# Mutating a minibinder against a Flavobacterium lipocalin-like domain-containing protein

Target sequence: MRTTVLIILFYASVFGQKTENQIISFDGIYETKCDYANDEDEEKSFLRFYPNNKVISVVTECDATVSDLKSWFNMKMEYLSVGNYEINGRKILFSTTSVTGTVKYRGRITKKGILKLKIESLINGFKHREKYQFVKVVNLE

Starting binder: MADRLTIEEVLAEVARIIRRRGSAGEIEQARRIGLEALISQASAGRPFSEDQLDFLTREQRRELLRRRREFRRR

A model of the two together, with the target as the first chain:
């Protein structure tokens, strides 16, 4: 009986290990800002981070809302571009991969919670920089 | 059973042709086939990922996003 109680107390101690991942938010989606003055670049990129170190990448048109995307950000979807992220201080590093290829991301999370990322496509070698802002989404799966 | 390729299977084959550095004609045809597969993906209400759009020329990317917006307005 005493041994079972000690095992339960060890489980409770493990619950307290969330503090280092607080700089990235899990109850929503990170999105880029669209420049409507230039229709040629009218796409919006989305990233969703999970506590299990998974990240999902989605791209769609600028007038899609985060609510419209809610069903798409689901680890059960087989066609998603998925990867694992690492955070070291304010630095973040990850790649996302699907059957079509891999995109690499590196950068930092600002104190205001903005993701500043350098992005490299391994499909075409193109490199660019993006800022992602967080949007909270209720009932995200 | 007569199997049709899934969108994912088509896109994987397109990616393989491009990585293999096929002839200019093979790459052009692969991009066209990939665009049609991505249009089908959009008509099914599915989003894209960065890697999927990176196959396309800039003109093809614009066409894909235009078609996506049309499907959403229905």
């Amino acid at each position: 009986m005493r041994t079972t109680v000690l095992i339960i107390l060890f489980y409770a101690s493990v619950f307290g290990q969330k503090t280092e991942n607080q700089i990235i938010s899990f109850d929503g989606i990170y999105e880029t800002k669209c420049d409507y003055a230039n229709d040629e670049d009218e796409e919006k990129s989305f990233l969703r981070f999970y506590p299990n170190n998974k990240v999902i990448s989605v791209v769609t048109e600028c007038d899609a809302t985060v609510s419209d995307l809610k069903s798409w950000f689901n680890m059960k979807m087989e066609y998603l571009s998925v990867g694992n992220y690492e955070i070291n201080g304010r630095k973040i590093l990850f790649s996302t991969t699907s059957v079509t290829g891999t995109v690499k991301y590196r950068g930092r999370i600002t104190k205001k919670g903005i993701l500043k990322l350098k992005i490299e496509s391994l499909i075409n070698g193109f490199k660019h920089r993006e800022k992602y802002q967080f949007v909270k989404v209720v009932n995200l799966e | 059973m007569a199997d049709r390729l899934t969108i994912e299977e088509v896109l994987a084959e397109v990616a393989r042709i491009i990585r293999r550095r096929g002839s200019a004609g093979e790459i052009e045809q692969a991009r066209r086939i990939g665009l049609e597969a991505l249009i089908s993906q959009a008509s099914a209400g599915r989003p894209f990922s960065e890697d999927q759009l990176d196959f396309l020329t800039r003109e093809q990317r614009r066409e894909l996003l235009r078609r996506r917006r049309e499907f959403r307005r229905r």

All structures and mutation effects described here were computed, not measured in experiments.

## Ala15Gly

Ala15Gly was predicted to improve binding and became the running best. In helix 1, Ala15 had rested against target Thr100, which glycine only grazed. Binder Glu8 and Ile18 gained packing against target Val99 and Ile123, respectively, so removing the methyl group may have let the helix settle differently.

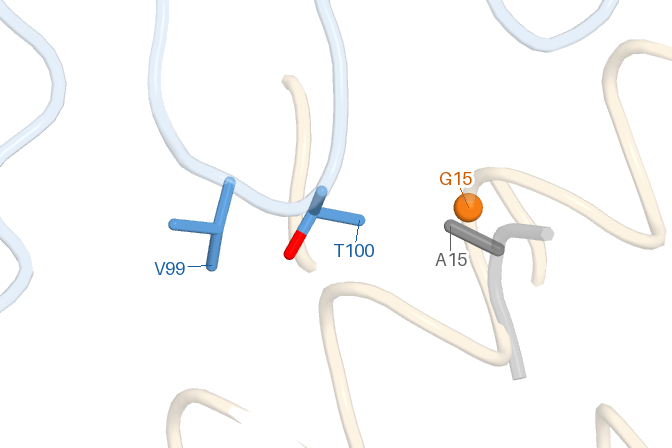
Ala15Gly, with the old side chain in gray, the new residue in orange and target Val99 and Thr100 in blue. In every panel, a dashed line is a polar contact in that particular model; some don't hold up in repeat predictions, and the text doesn't count them.

## Arg72Glu

Predicted affinity was lower with Arg72Glu. In helix 4, Arg72 had formed salt bridges with target Glu61 and Asp63. Glutamate lost both and was probably repelled by this acidic patch.

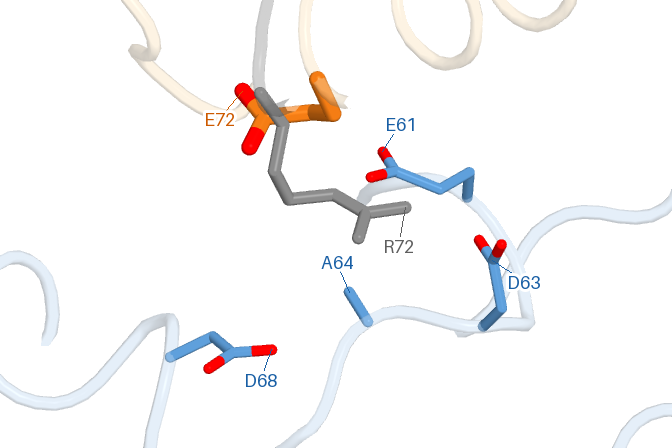
Arg72Glu with target Glu61, Asp63 and Asp68.

## Pro47Gly+Ser49Thr

The predicted effect of Pro47Gly+Ser49Thr was positive, and both loop mutations were carried forward. Glycine gave up proline's packing against target Val58, Leu69 and Trp72, while threonine packed against target Ser81, which serine had hardly reached. The extra methyl group or a more flexible loop could have helped, but this variant did not separate them.

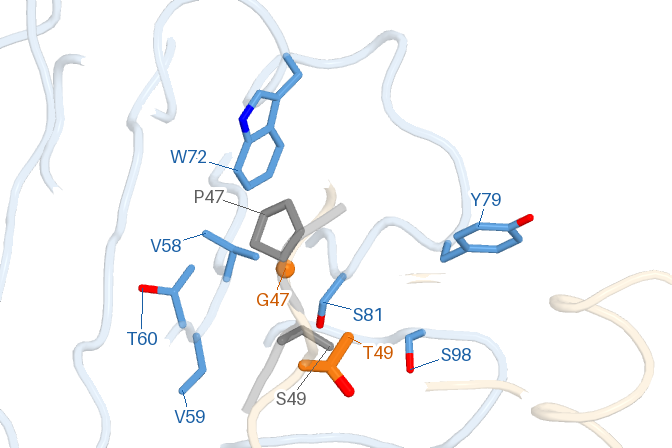
Pro47Gly+Ser49Thr with target Val58, Trp72 and Ser81.

## Ile7Leu+Gln52Ser+Arg72Tyr

Ile7Leu+Gln52Ser+Arg72Tyr was predicted to bind much more weakly than the running best. Leu7 preserved helix 1's contact with target Tyr79, but the short Ser52 in helix 3 lost a hydrogen bond to target Thr100. Tyr72 forfeited the salt bridges that arginine now made to target Glu61, Asp63 and Asp68. Either loss could have contributed.

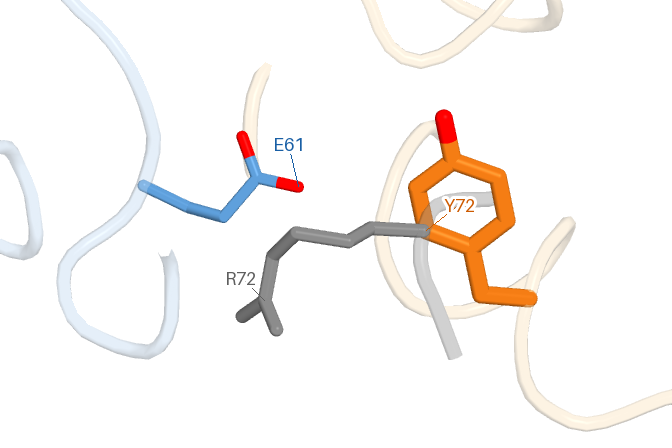
Arg72Tyr near target Glu61, with the old binder superimposed on the new pose.

## Arg68Tyr+Arg72Glu

Arg68Tyr+Arg72Glu was predicted to impair binding severely. Tyr68 still lay against target Thr60 and Glu61 but could not replace arginine's salt bridge to the latter, and Glu72 made no lasting contact. Helix 4 appeared to need charge pairing as well as packing.

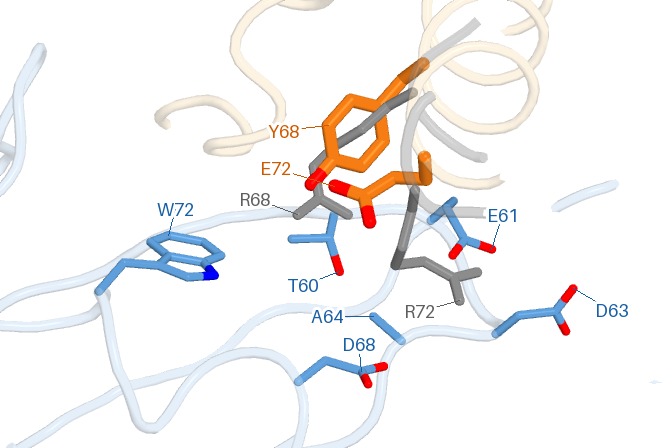
Arg68Tyr+Arg72Glu with target Thr60, Glu61, Asp63 and Asp68.

## Phe48Ser+Arg69His

With Phe48Ser+Arg69His, predicted affinity was far lower. Loop residue 48 kept its backbone hydrogen bond to target Val59. In helix 4, the shorter, mostly neutral histidine lost Arg69's salt bridge to target Asp63 and its packing against target Asn38 and Glu61. That was the more visible loss, although removing the phenyl ring may also have mattered.

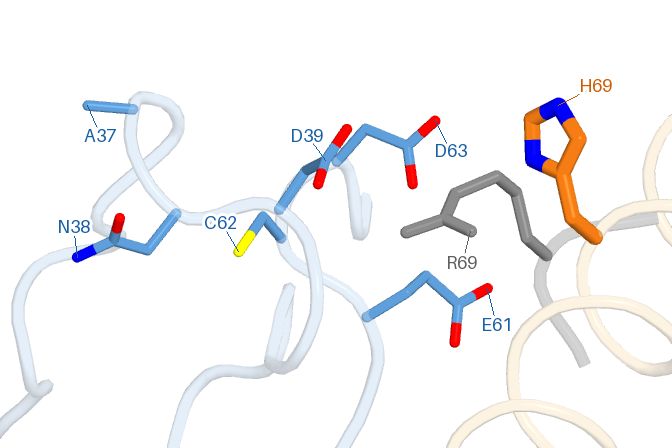
Arg69His with target Asn38, Glu61 and Asp63.

## Arg72Ala

Arg72Ala had a negative predicted effect. Alanine lost the salt bridges to target Glu61, Asp63 and Asp68. Since it introduced neither bulk nor a repelling charge, the result suggested that arginine itself contributed.

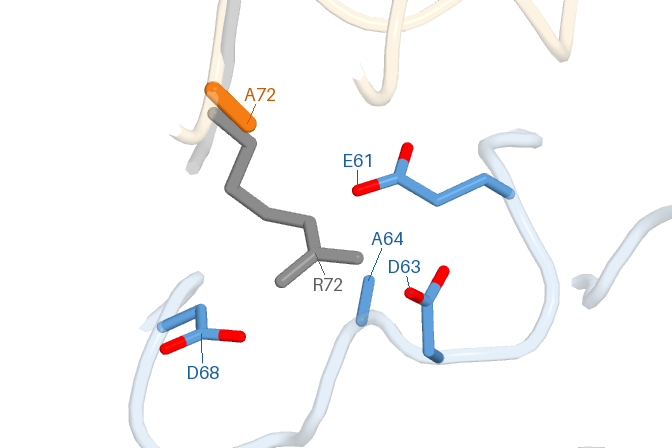
Arg72Ala with target Glu61, Asp63 and Asp68.

## Arg20Glu+Gly47Pro

Arg20Glu+Gly47Pro left predicted affinity essentially unchanged and was not kept. Neither residue at position 20 in helix 1 engaged the target steadily. Restoring proline added packing against target Val58, Trp72 and Tyr79, but binder Ile7 and Gln41 lost contact with that tyrosine. The gains and losses may have cancelled.

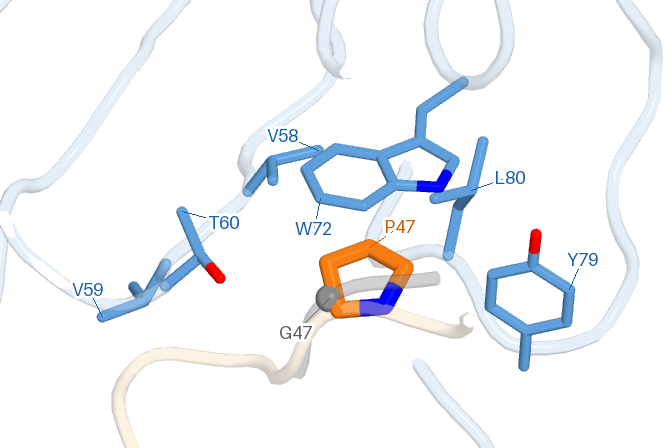
Gly47Pro with target Val58, Trp72 and Tyr79.

## Ile7Tyr+Ala12Val+Arg46Tyr

The variant Ile7Tyr+Ala12Val+Arg46Tyr was predicted to bind more weakly. In the loop, Tyr46 extended arginine's contact with target Trp72 to Met77, Glu78 and Tyr79. Val12, like alanine, lay against target Val99. However, Tyr7 lost most of isoleucine's contact with target Tyr79, and binder Leu11 lost its backbone hydrogen bond to target Thr100. Disturbing helix 1 may have outweighed the broader loop contact.

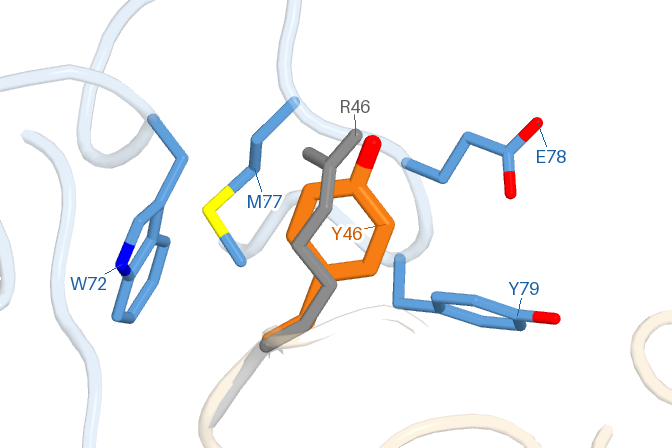
Arg46Tyr with target Trp72, Met77, Glu78 and Tyr79.

## Gly45Glu

The predicted effect of Gly45Glu was strongly negative. Glycine had only brushed target Trp72, whereas Glu45 hydrogen-bonded to it through the backbone. Elsewhere, contacts shifted: binder Glu50 lost its hydrogen bond to target Ser45, and binder Asp51 traded target Thr102 for Ser81 and Ser98. The loop may need a conformation that favors glycine, though the contacts alone did not explain so large an effect.

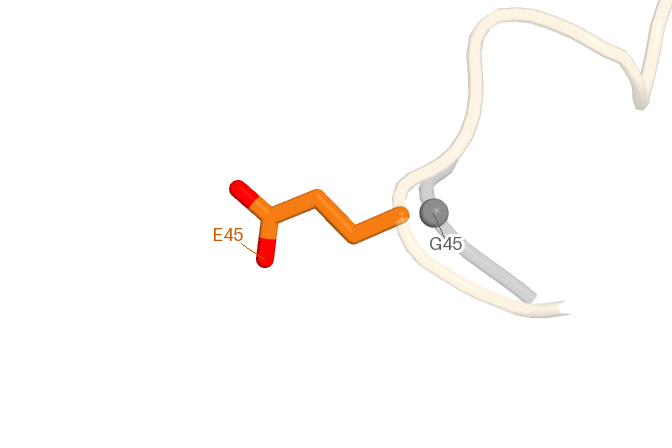
Gly45Glu, with no target residue near enough to be drawn.

## Ala2Pro+Thr49Ser

Ala2Pro+Thr49Ser was predicted to impair binding. Position 2, near the binder's N-terminus, had no stable target contact before or after. Returning to serine at 49 loosened the packing against target Ser81, consistent with a useful role for threonine's methyl group, although an effect of proline could not be excluded.

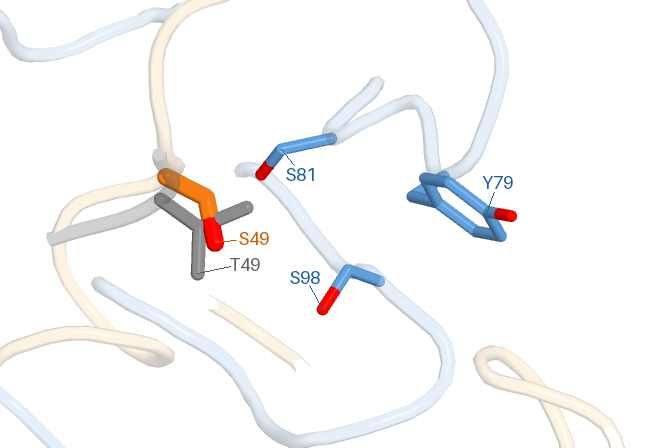
Thr49Ser with target Tyr79, Ser81 and Ser98.

## Ile7Val+Phe48Ile+Arg69Leu

Predicted affinity was much lower for Ile7Val+Phe48Ile+Arg69Leu. This variant could not be placed reliably on the target, so its contacts were unknown. Previously, Ile7 had touched target Tyr79, Phe48 had paired its backbone with target Val59, and Arg69 had formed a salt bridge with target Asp63. Leucine cannot make that bridge, but any of the mutations could have contributed.

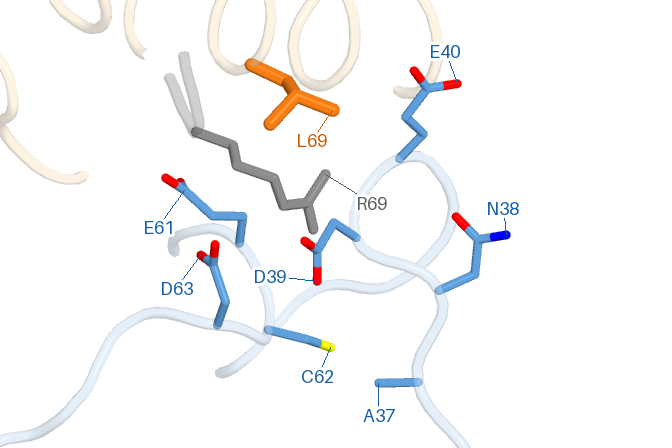
Arg69Leu with target Asn38, Glu61 and Asp63.

## Glu8Phe+Arg19Leu+Asp51Tyr

Glu8Phe+Arg19Leu+Asp51Tyr was predicted to bind far more weakly. In helix 1, Phe8 retained contact with target Tyr79 and Val99, but Leu19 lost arginine's hydrogen bond to the backbone of target Thr100. In helix 3, Asp51 had hydrogen-bonded to the backbone of target Gly101 and Thr102; the bulky tyrosine lay against target Ser98 and Val99 instead. This stretch of target backbone seemed to prefer polar partners that fit closely.

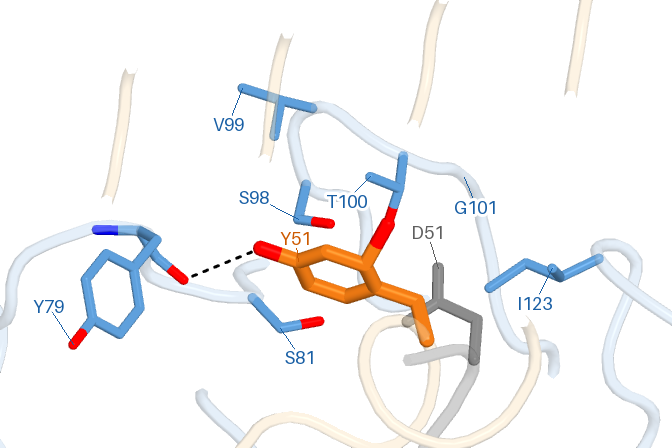
Asp51Tyr with target Ser98, Val99, Thr100 and Gly101.

## Arg72Lys

Arg72Lys had a large negative predicted effect. Lysine kept salt bridges to target Glu61 and Asp68 but lost the one to Asp63, and binder Asp51 and Gln52 lost hydrogen bonds to target Thr102 and Thr100, respectively. Arginine's broad guanidinium group may span the acidic patch better than a single amine. The contacts did not explain why lysine fared worse than alanine.

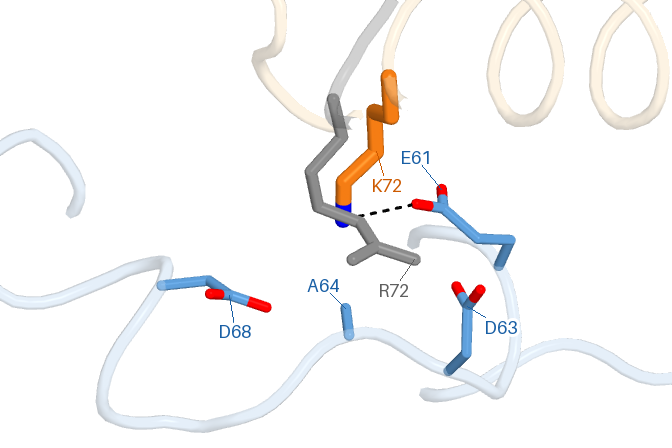
Arg72Lys with target Glu61, Asp63 and Asp68.

## Ile17Val+Arg46Phe+Arg73Leu

Ile17Val+Arg46Phe+Arg73Leu was predicted to bind more tightly and became the running best. Where Arg46 had packed only against target Trp72, phenylalanine also covered Met77, Glu78 and Tyr79. Position 17 in helix 1 stayed out of the interface, and Leu73 in helix 4 gave up a hydrogen bond to target Asn38 and a salt bridge to target Asp63. Aromatic packing was the likeliest benefit, though it was not isolated. Tyr46 had made the same contacts, so its accompanying mutations or its hydroxyl group may explain the different outcome.

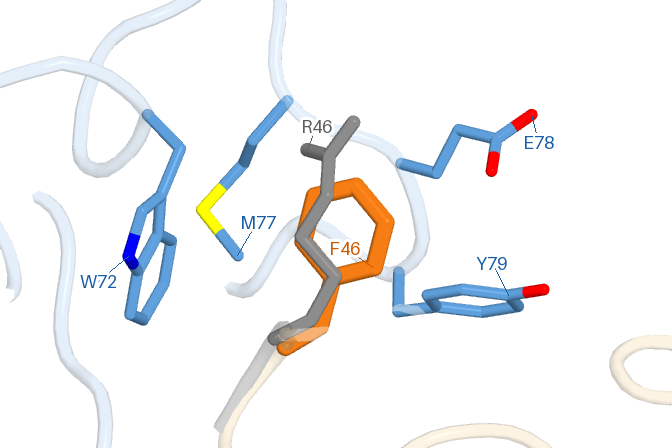
Arg46Phe with target Trp72, Met77, Glu78 and Tyr79.

## Phe46Val+Arg72Asn

Phe46Val+Arg72Asn was predicted to impair binding greatly. The smaller valine reached target Trp72 and Met77 but no longer Glu78 or Tyr79. Asn72 replaced arginine's salt bridges with a hydrogen bond to target Glu61. Both patches lost contacts, and their shares in the outcome could not be separated.

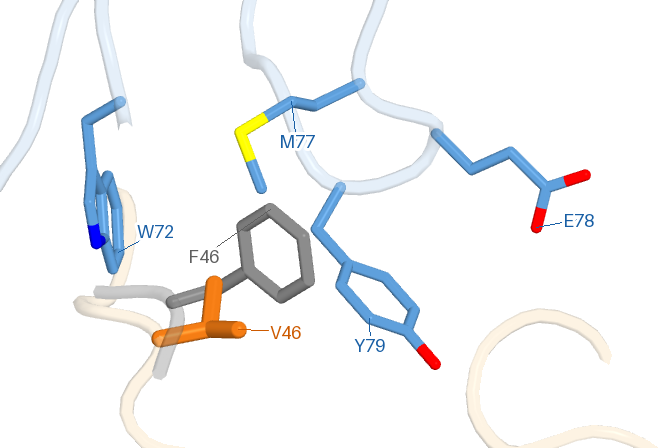
Phe46Val with target Trp72, Met77, Glu78 and Tyr79.

## The resulting design and what the target wants

The best design overall carried Ala15Gly+Ile17Val+Arg46Phe+Pro47Gly+Ser49Thr+Arg73Leu. Its predicted affinity was far higher than that of the starting binder, and its interface was modelled with confidence.

Final binder: MADRLTIEEVLAEVGRVIRRRGSAGEIEQARRIGLEALISQASAGFGFTEDQLDFLTREQRRELLRRRREFRLR

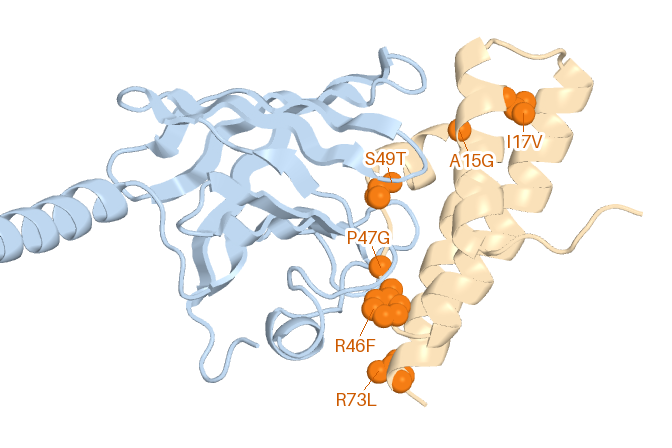
The final complex, with the target in pale blue, the binder in pale orange and side chains that differ from the start as orange spheres.

The predictions favored arginines at binder positions 68, 69 and 72, facing the acidic patch of target Glu61, Asp63 and Asp68. The evidence was firmest at 72, where glutamate, alanine and even lysine each lowered predicted affinity on their own. Binder Arg73, by contrast, could be given up.

In the binder loop, they favored phenylalanine at 46 against target Trp72, Met77 and Tyr79, and threonine at 49 against target Ser81, although both inferences rested on combined mutations. Position 47 accepted glycine or proline, and the backbone of Phe48 paired with target Val59. Around target Thr100 to Thr102, the favored binder combined a small Gly15 with the hydrogen-bonding Arg19, Asp51 and Gln52.

The changes to avoid, according to the predictions, were replacing the arginines at 68, 69 and 72, putting glutamate in place of Gly45, and exchanging those hydrogen-bonding side chains for ones too short, bulky or nonpolar to keep their bonds.